# Designing a minibinder for a Pedobacter sigma factor

The target is a sigma-70 family RNA polymerase sigma factor from Pedobacter, possibly a single domain of it.

Target sequence: MTSLDEKKILEELNAGNYQAFTVLYEKYWETLFLYVQRIIHNESEAKDIIQDTFLTIWNLKGKLGHVHSFKAYALTIAGRKALRHIRNHAHKTELIDGFITFLKDHEPNALDQLIKNELAIFVNQEIDKMPERMRETYKKSREEGLSNREIAALMEVSDQTVKKQINYSLRHLRLGLSKFHVLFIFCFLFQ

Starting minibinder: SDEEDDKVLRLLGALHNDPDNISPEEIKEIADFLGIPVSTVEKMLSSGSAKVLAKMIKLKYAQ

Structure prediction before any mutation:
Amino acid sequence: MTSLDEKKILEELNAGNYQAFTVLYEKYWETLFLYVQRIIHNESEAKDIIQDTFLTIWNLKGKLGHVHSFKAYALTIAGRKALRHIRNHAHKTELIDGFITFLKDHEPNALDQLIKNELAIFVNQEIDKMPERMRETYKKSREEGLSNREIAALMEVSDQTVKKQINYSLRHLRLGLSKFHVLFIFCFLFQ
Amino acid sequence: SDEEDDKVLRLLGALHNDPDNISPEEIKEIADFLGIPVSTVEKMLSSGSAKVLAKMIKLKYAQ
């Protein structure tokens, strides 16, 4: 399909032609999905973002006269929705855990090893600031490798209480890392 | 704002698509967004740490 053909289809979409909308949807939904997945790893949430993107574009029919490239326009909308999803839906604990996992799995050069070591020191300091029960639960899970069931038995609490304590500990770490110390660690290392 | 979001998307795209050809303007924008020195961003890029920079940007944005 040439850019002139796509421009005509975009004009028809702007005029309210549902068949033109369907053509653009079929052509671009996978491209948008792969793009959104770079930001949001959850497949179901990424699919929801794509559906909302196309609904938004359909509802903007009559207002698309300034659009030269449907692909670029749709990617912009989808990207914004994906970023706002991160900010609004508080998958912040998953971002922190994913960052820590990435550092563990990354084959480091010397710089990455320095970052990993300083981050480990900082994480331990933040763990030491946790309430005693939260800290104990986190250490048994992450440092001793105990299952939630084993931790629950040792601490005489439910499996669900253990899950909640682990989630709260990750939120505690995320706040410390993102506000004050990840960027400070980089500045300190490269003075 | 739409302007901040578009800038973040552009920087993430550059780091993902072409990490070896990050422009001086993009390096400065990354440094300013993260609140770290330009020399630190340059050092990280030259050592192949573009994915780390991208994760730092997402973490800062999620603040």

Every structure and binding outcome here is a computed prediction, with no measured affinity behind it.

## The binder's first helix and its neighbours

Trial 1. The starting design, our reference, has no reliably modelled position on the target. What happens with aspartate in place of its Gly13, in helix 1?

Prediction: The edit is advantageous and enters the reference. Asp13 packs against the target's Tyr35, hydrogen-bonds to it and forms a salt bridge with Arg38. A short polar side chain probably supplies an anchor that glycine cannot.

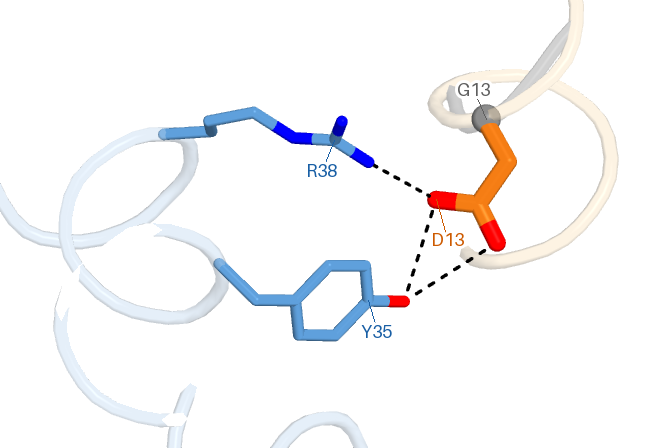
Aspartate (orange) in place of Gly13 (gray), with the target's Tyr35 and Arg38 in blue. Only one of the repeated predictions is pictured each time, with dashes for its possible hydrogen bonds; a bond that most other predictions lack is treated as absent in the text.

Trial 2. The binder's Leu9 lies against the target's Gly79, Arg80 and Leu83, while Lys43, in helix 3, grazes the target's Leu111. How does the design fare with glutamine in place of Leu9 and leucine in place of Lys43?

Prediction: The pair is damaging, and the binder's placement becomes uncertain. Polar glutamine may be a poor substitute for leucine's hydrophobic packing, but either edit could be responsible.

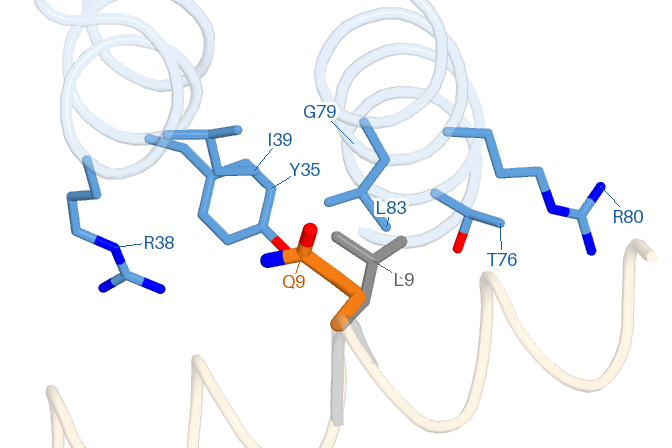
Glutamine in place of Leu9, overlaid near the target's Gly79, Arg80 and Leu83.

Trial 3. The binder's His16 packs against the target's Arg38 and hydrogen-bonds to it. What does tyrosine in place of His16 do?

Prediction: This edit is tolerated, with no clear change, so the reference stays. Tyr16 loses the hydrogen bond but keeps the packing, suggesting that either ring can lie against the arginine.

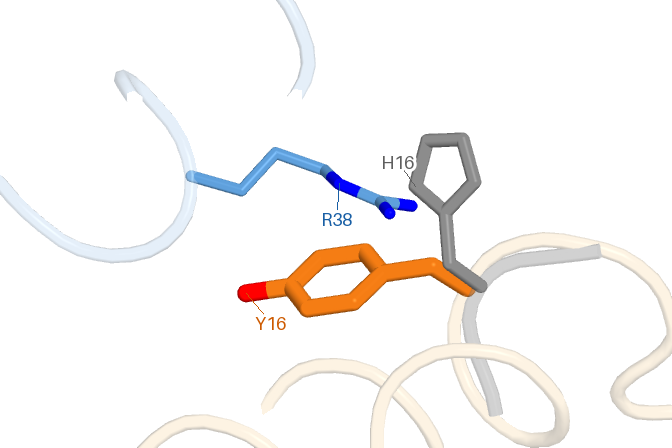
Tyrosine in place of His16, beside the target's Arg38.

Trial 4. The binder's Asp2 rests on the target's Arg80 and forms a salt bridge with Arg84, and its Met44 packs against the target's Leu111. What follows from lysine in place of Asp2 and phenylalanine in place of Met44?

Prediction: Together they are severely damaging, leaving no dependable model of the complex. Lysine could be repelled by the arginines, and a rigid ring may not fit where flexible methionine does. The trial cannot separate these effects.

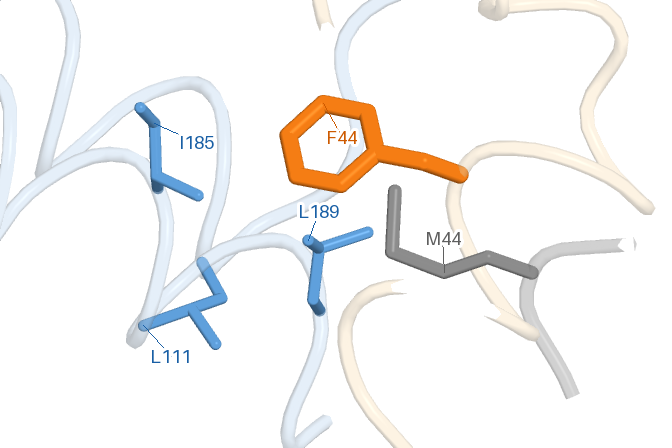
Phenylalanine in place of Met44, with the target's Leu111, Ile185 and Leu189.

Trial 5. Gly35, in a binder loop, makes no consistent contact with the target. What about tryptophan in place of Gly35?

Prediction: The edit is damaging, and the binder no longer docks convincingly. Contacts do not explain this, though the loop may need a backbone shape that glycine adopts more easily.

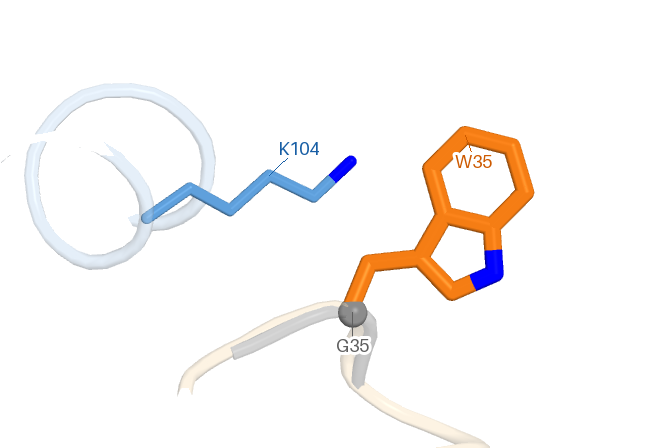
Tryptophan in place of Gly35, overlaid near the target's Lys104.

Trial 6. The binder's Asp6 forms a salt bridge with the target's Arg80. How does glutamate in place of Asp6 compare?

Prediction: It proves damaging, with the binding position again unresolved. The charge is unchanged, so the extra methylene may put the carboxylate in a less useful place.

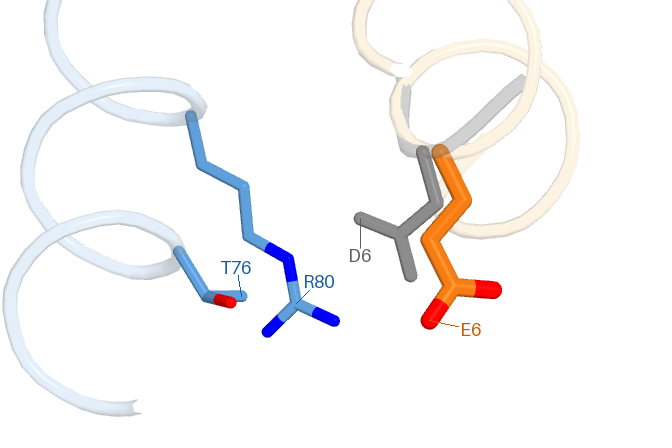
Glutamate in place of Asp6, overlaid near the target's Thr76 and Arg80.

## Around the target's Tyr35 and Ile39

Trial 7. Lys58, in the binder's helix 4, only brushes the target's Arg38, Ile39, His41 and Ile86. What is the effect of leucine in place of Lys58?

Prediction: The edit is strongly advantageous and is carried forward. The binder shifts, and both Leu58 and its Leu12 pack against the target's Ile39. The binder's Lys55 gains a hydrogen bond to the target's His41, and Met56 meets the target's Phe188. The His16 hydrogen bond to Arg38 and the Met44 contact with Leu111 disappear. Leucine probably suits this partly hydrophobic patch better than a positive charge beside Arg38 does.

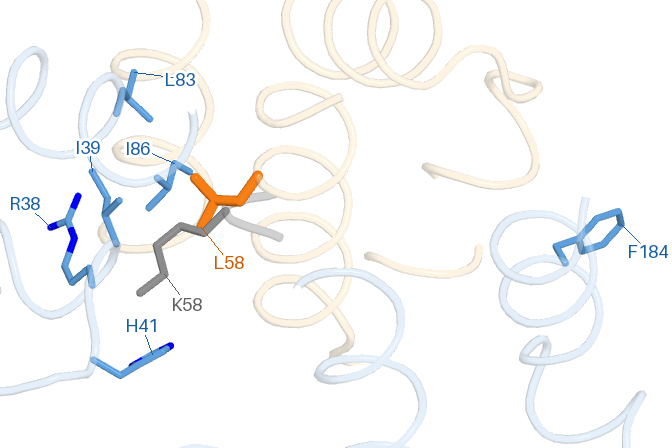
Leucine in place of Lys58, with the target's Arg38, Ile39, His41 and Ile86.

Trial 8. The binder's Asp13 still engages the target's Tyr35 and Arg38. What happens with tyrosine in place of Asp13?

Prediction: The result is severely damaging. Tyr13 makes only glancing contact with the target's Tyr35 and Leu75, losing both the hydrogen bond and the salt bridge. Elsewhere, the binder's Tyr61 trades a backbone hydrogen bond with the target's Arg87 for a side-chain one. The ring is probably too large to reproduce aspartate's close polar fit.

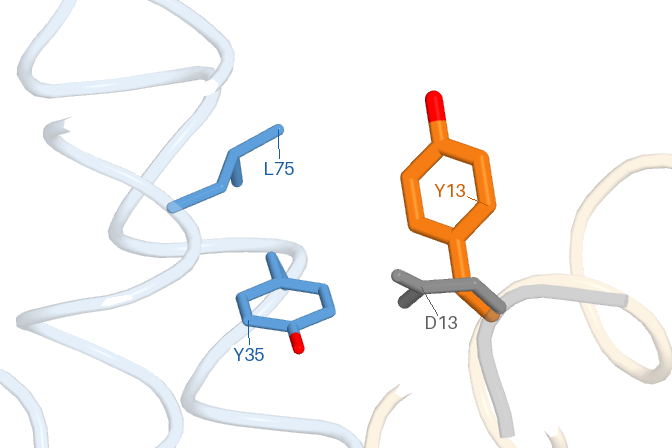
Tyrosine in place of Asp13, with the target's Tyr35 and Leu75.

Trial 9. The binder's Leu58 packs against the target's Ile39. How does methionine in place of Leu58 fare?

Prediction: This edit is damaging. Met58 only skims Ile39, the binder moves, and the contacts of its Leu12 with Ile39 and its Met56 with Phe188 are lost. Hydrophobicity alone seems insufficient, and leucine's branched shape may be what fits.

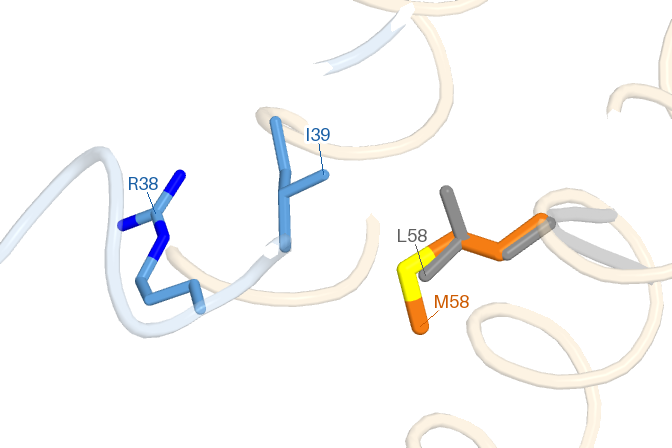
Methionine in place of Leu58, with the target's Arg38 and Ile39.

Trial 10. The binder's Asp13 contacts the target's Tyr35 and Arg38, and its Leu58 contacts Ile39. What comes of alanine in place of Asp13 and lysine in place of Leu58?

Prediction: The combination is severely damaging, and no trustworthy docking remains. Lys58 undoes the gain of trial 7. Yet the design from trial 1 docks with Lys58 and differs only at position 13, so alanine's lack of a polar group probably contributes too.

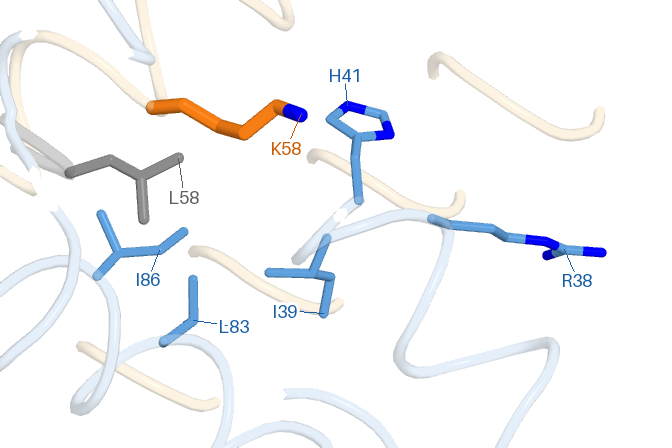
Lysine in place of Leu58, with the target's Arg38, Ile39, His41 and Ile86.

## The binder's helices 3 and 1

Trial 11. Thr40, in the binder's helix 3, has no regular partner on the target. What does glutamate in place of Thr40 do?

Prediction: The edit is damaging. Glu40 finds no lasting partner either, so the contacts offer no explanation.

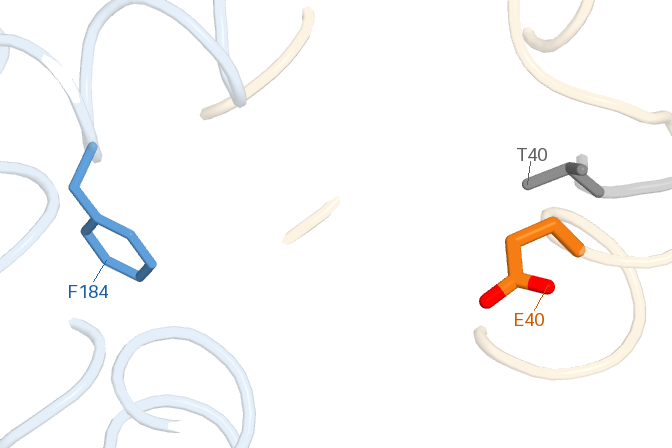
Glutamate in place of Thr40, with the target's Phe184.

Trial 12. The binder's Val8 sits against the target's Leu83. What about alanine in place of Val8?

Prediction: This is damaging. Ala8 hardly reaches Leu83, the binder's Leu12 leaves the target's Ile39, and its Tyr61 loses the backbone hydrogen bond to the target's Arg87. Removing hydrophobic bulk here appears to loosen the surrounding interface.

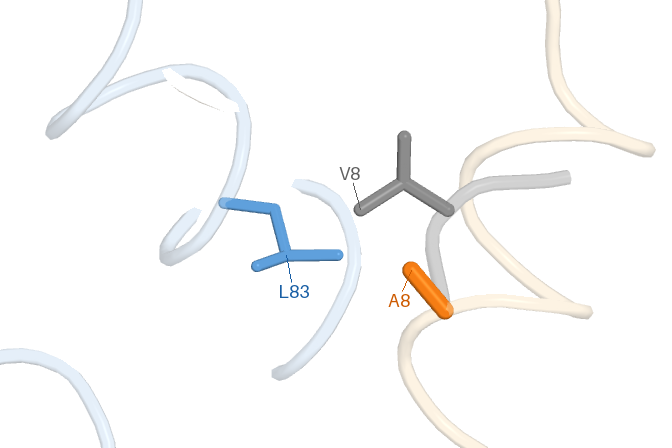
Alanine in place of Val8, beside the target's Leu83.

Trial 13. The binder's Val8 and His16 pack against the target's Leu83 and Arg38, respectively. How does the design fare with isoleucine in place of Val8 and tyrosine in place of His16?

Prediction: The pair is advantageous, and both edits join the reference. Each new residue keeps its predecessor's partner. The binder's Thr40 now meets the target's Glu118, while its Lys55 loses the hydrogen bond to His41. Fuller packing by isoleucine would fit trials 3 and 12, but Ile8 is never tested alone, and Tyr16 may matter more in this newer background.

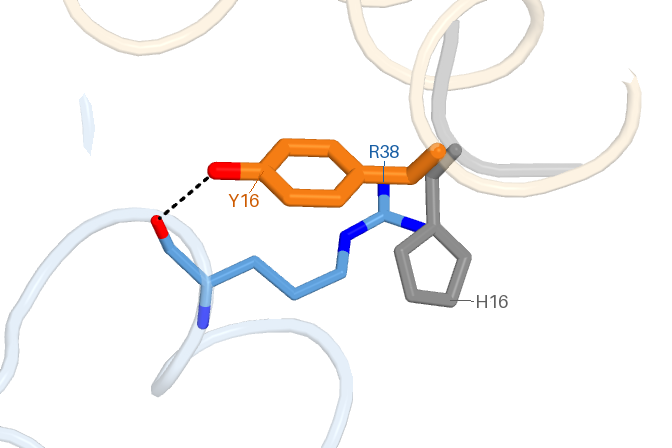
Tyrosine in place of His16, with the target's Arg38.

Trial 14. The binder's Thr40 now packs against the target's Glu118 and hydrogen-bonds to it. In this setting, what does glutamate in place of Thr40 do?

Prediction: The edit is tolerated but brings no clear gain, and Thr40 stays. Glu40 keeps no stable target contact, so the link to Glu118 seems dispensable. Comparison with trial 11 shows that an edit's predicted effect can depend on the rest of the design.

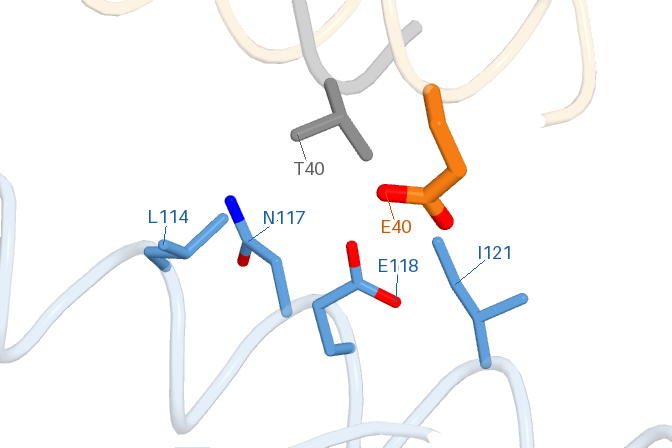
Glutamate in place of Thr40, with the target's Leu114, Asn117, Glu118 and Ile121.

## The binder's helix 4, tail and helix 1

Trial 15. Neither Ala54, in the binder's helix 4, nor its terminal Gln63 touches the target consistently. What follows from tyrosine in place of Ala54 and isoleucine in place of Gln63?

Prediction: Together they are advantageous, and both are kept. Tyr54 hydrogen-bonds to the backbone of the target's Arg38, and Ile63 lightly touches the target's Lys92. As the binder shifts, its Asp2 gains a salt bridge with Arg80 and its Ala62 a backbone hydrogen bond with Lys92. It gives up the contacts of Asp5 with Leu83 and Leu12 with Ile39, and the Thr40 hydrogen bond to Glu118. Tyrosine's longer reach is a plausible cause, but neither edit is isolated.

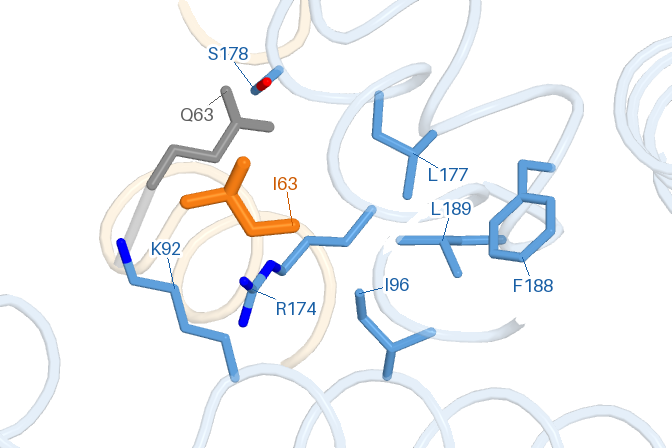
Isoleucine in place of Gln63, with target residues including Lys92, Ile96 and Phe188.

Trial 16. The binder's Asp13 hydrogen-bonds to and packs against the target's Tyr35, and pairs with Arg38. How does asparagine in place of Asp13 compare?

Prediction: Asparagine is tolerated, faring about the same, and the reference retains aspartate. Asn13 preserves both Tyr35 interactions without the salt bridge. The binder shifts, bringing its Ile36 and Met56 onto the target's Leu114 and taking Met44 off Leu111. Alongside the glycine, tyrosine and alanine results, this suggests that a compact hydrogen-bonding group matters more than charge.

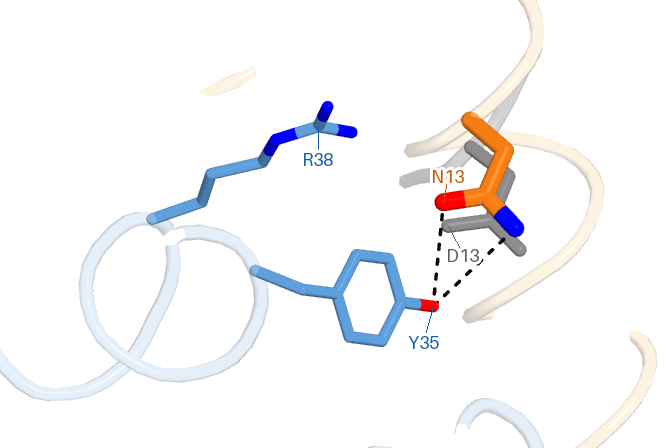
Asparagine in place of Asp13, with the target's Tyr35 and Arg38.

## The interface as a whole

The best design comes from trial 15 and carries Ile8, Asp13, Tyr16, Tyr54, Leu58 and Ile63. It is predicted to bind far better than the start, with a confidently modelled interface.

Final minibinder: SDEEDDKILRLLDALYNDPDNISPEEIKEIADFLGIPVSTVEKMLSSGSAKVLYKMILLKYAI

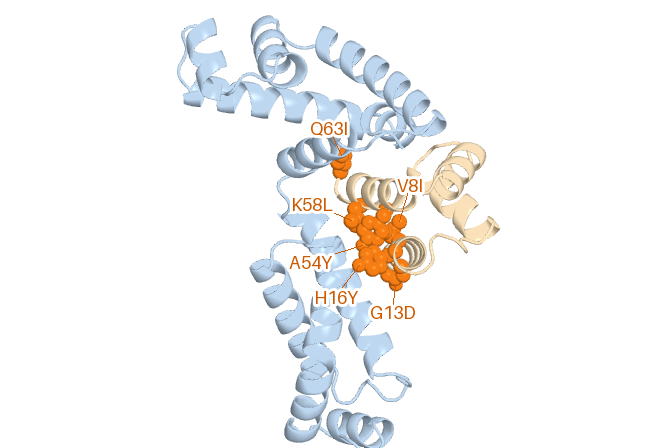
The final complex, with the target in pale blue, the binder in pale orange and the side chains that differ from the start as orange spheres.

In the binder's helix 1, the predictions favor aspartate or asparagine at position 13 against the target's Tyr35, and histidine or tyrosine at 16 against Arg38. They favor hydrophobic bulk at 8 and 9 around the target's Leu83, and aspartates at 2, 5 and 6 facing its Arg80 and Arg84. Of these aspartates, only Asp6 is tested alone.

In helix 4, they favor leucine at 58 on the target's Ile39, with tyrosine at 54 possibly helping through the Arg38 backbone. The binder's Val52, Lys55, Met56 and Leu59 cover a hydrophobic surface formed by the target's Leu95, Ile96, Phe99, Phe102 and Phe186, and its Tyr61 lies against Leu83, Ile86 and Arg87. These five binder residues are untested by edits. In helix 3, Met44 packs against the target's Leu111 and Ile115.

The predictions argue against glycine, alanine or tyrosine at binder position 13, lysine or methionine at 58, alanine at 8, glutamate at 6 and tryptophan at 35, while glutamate at 40 offers nothing. Overall, they favor short polar side chains at the target's Tyr35 and arginines, and closely fitting hydrophobic ones at its Ile39 and Leu83.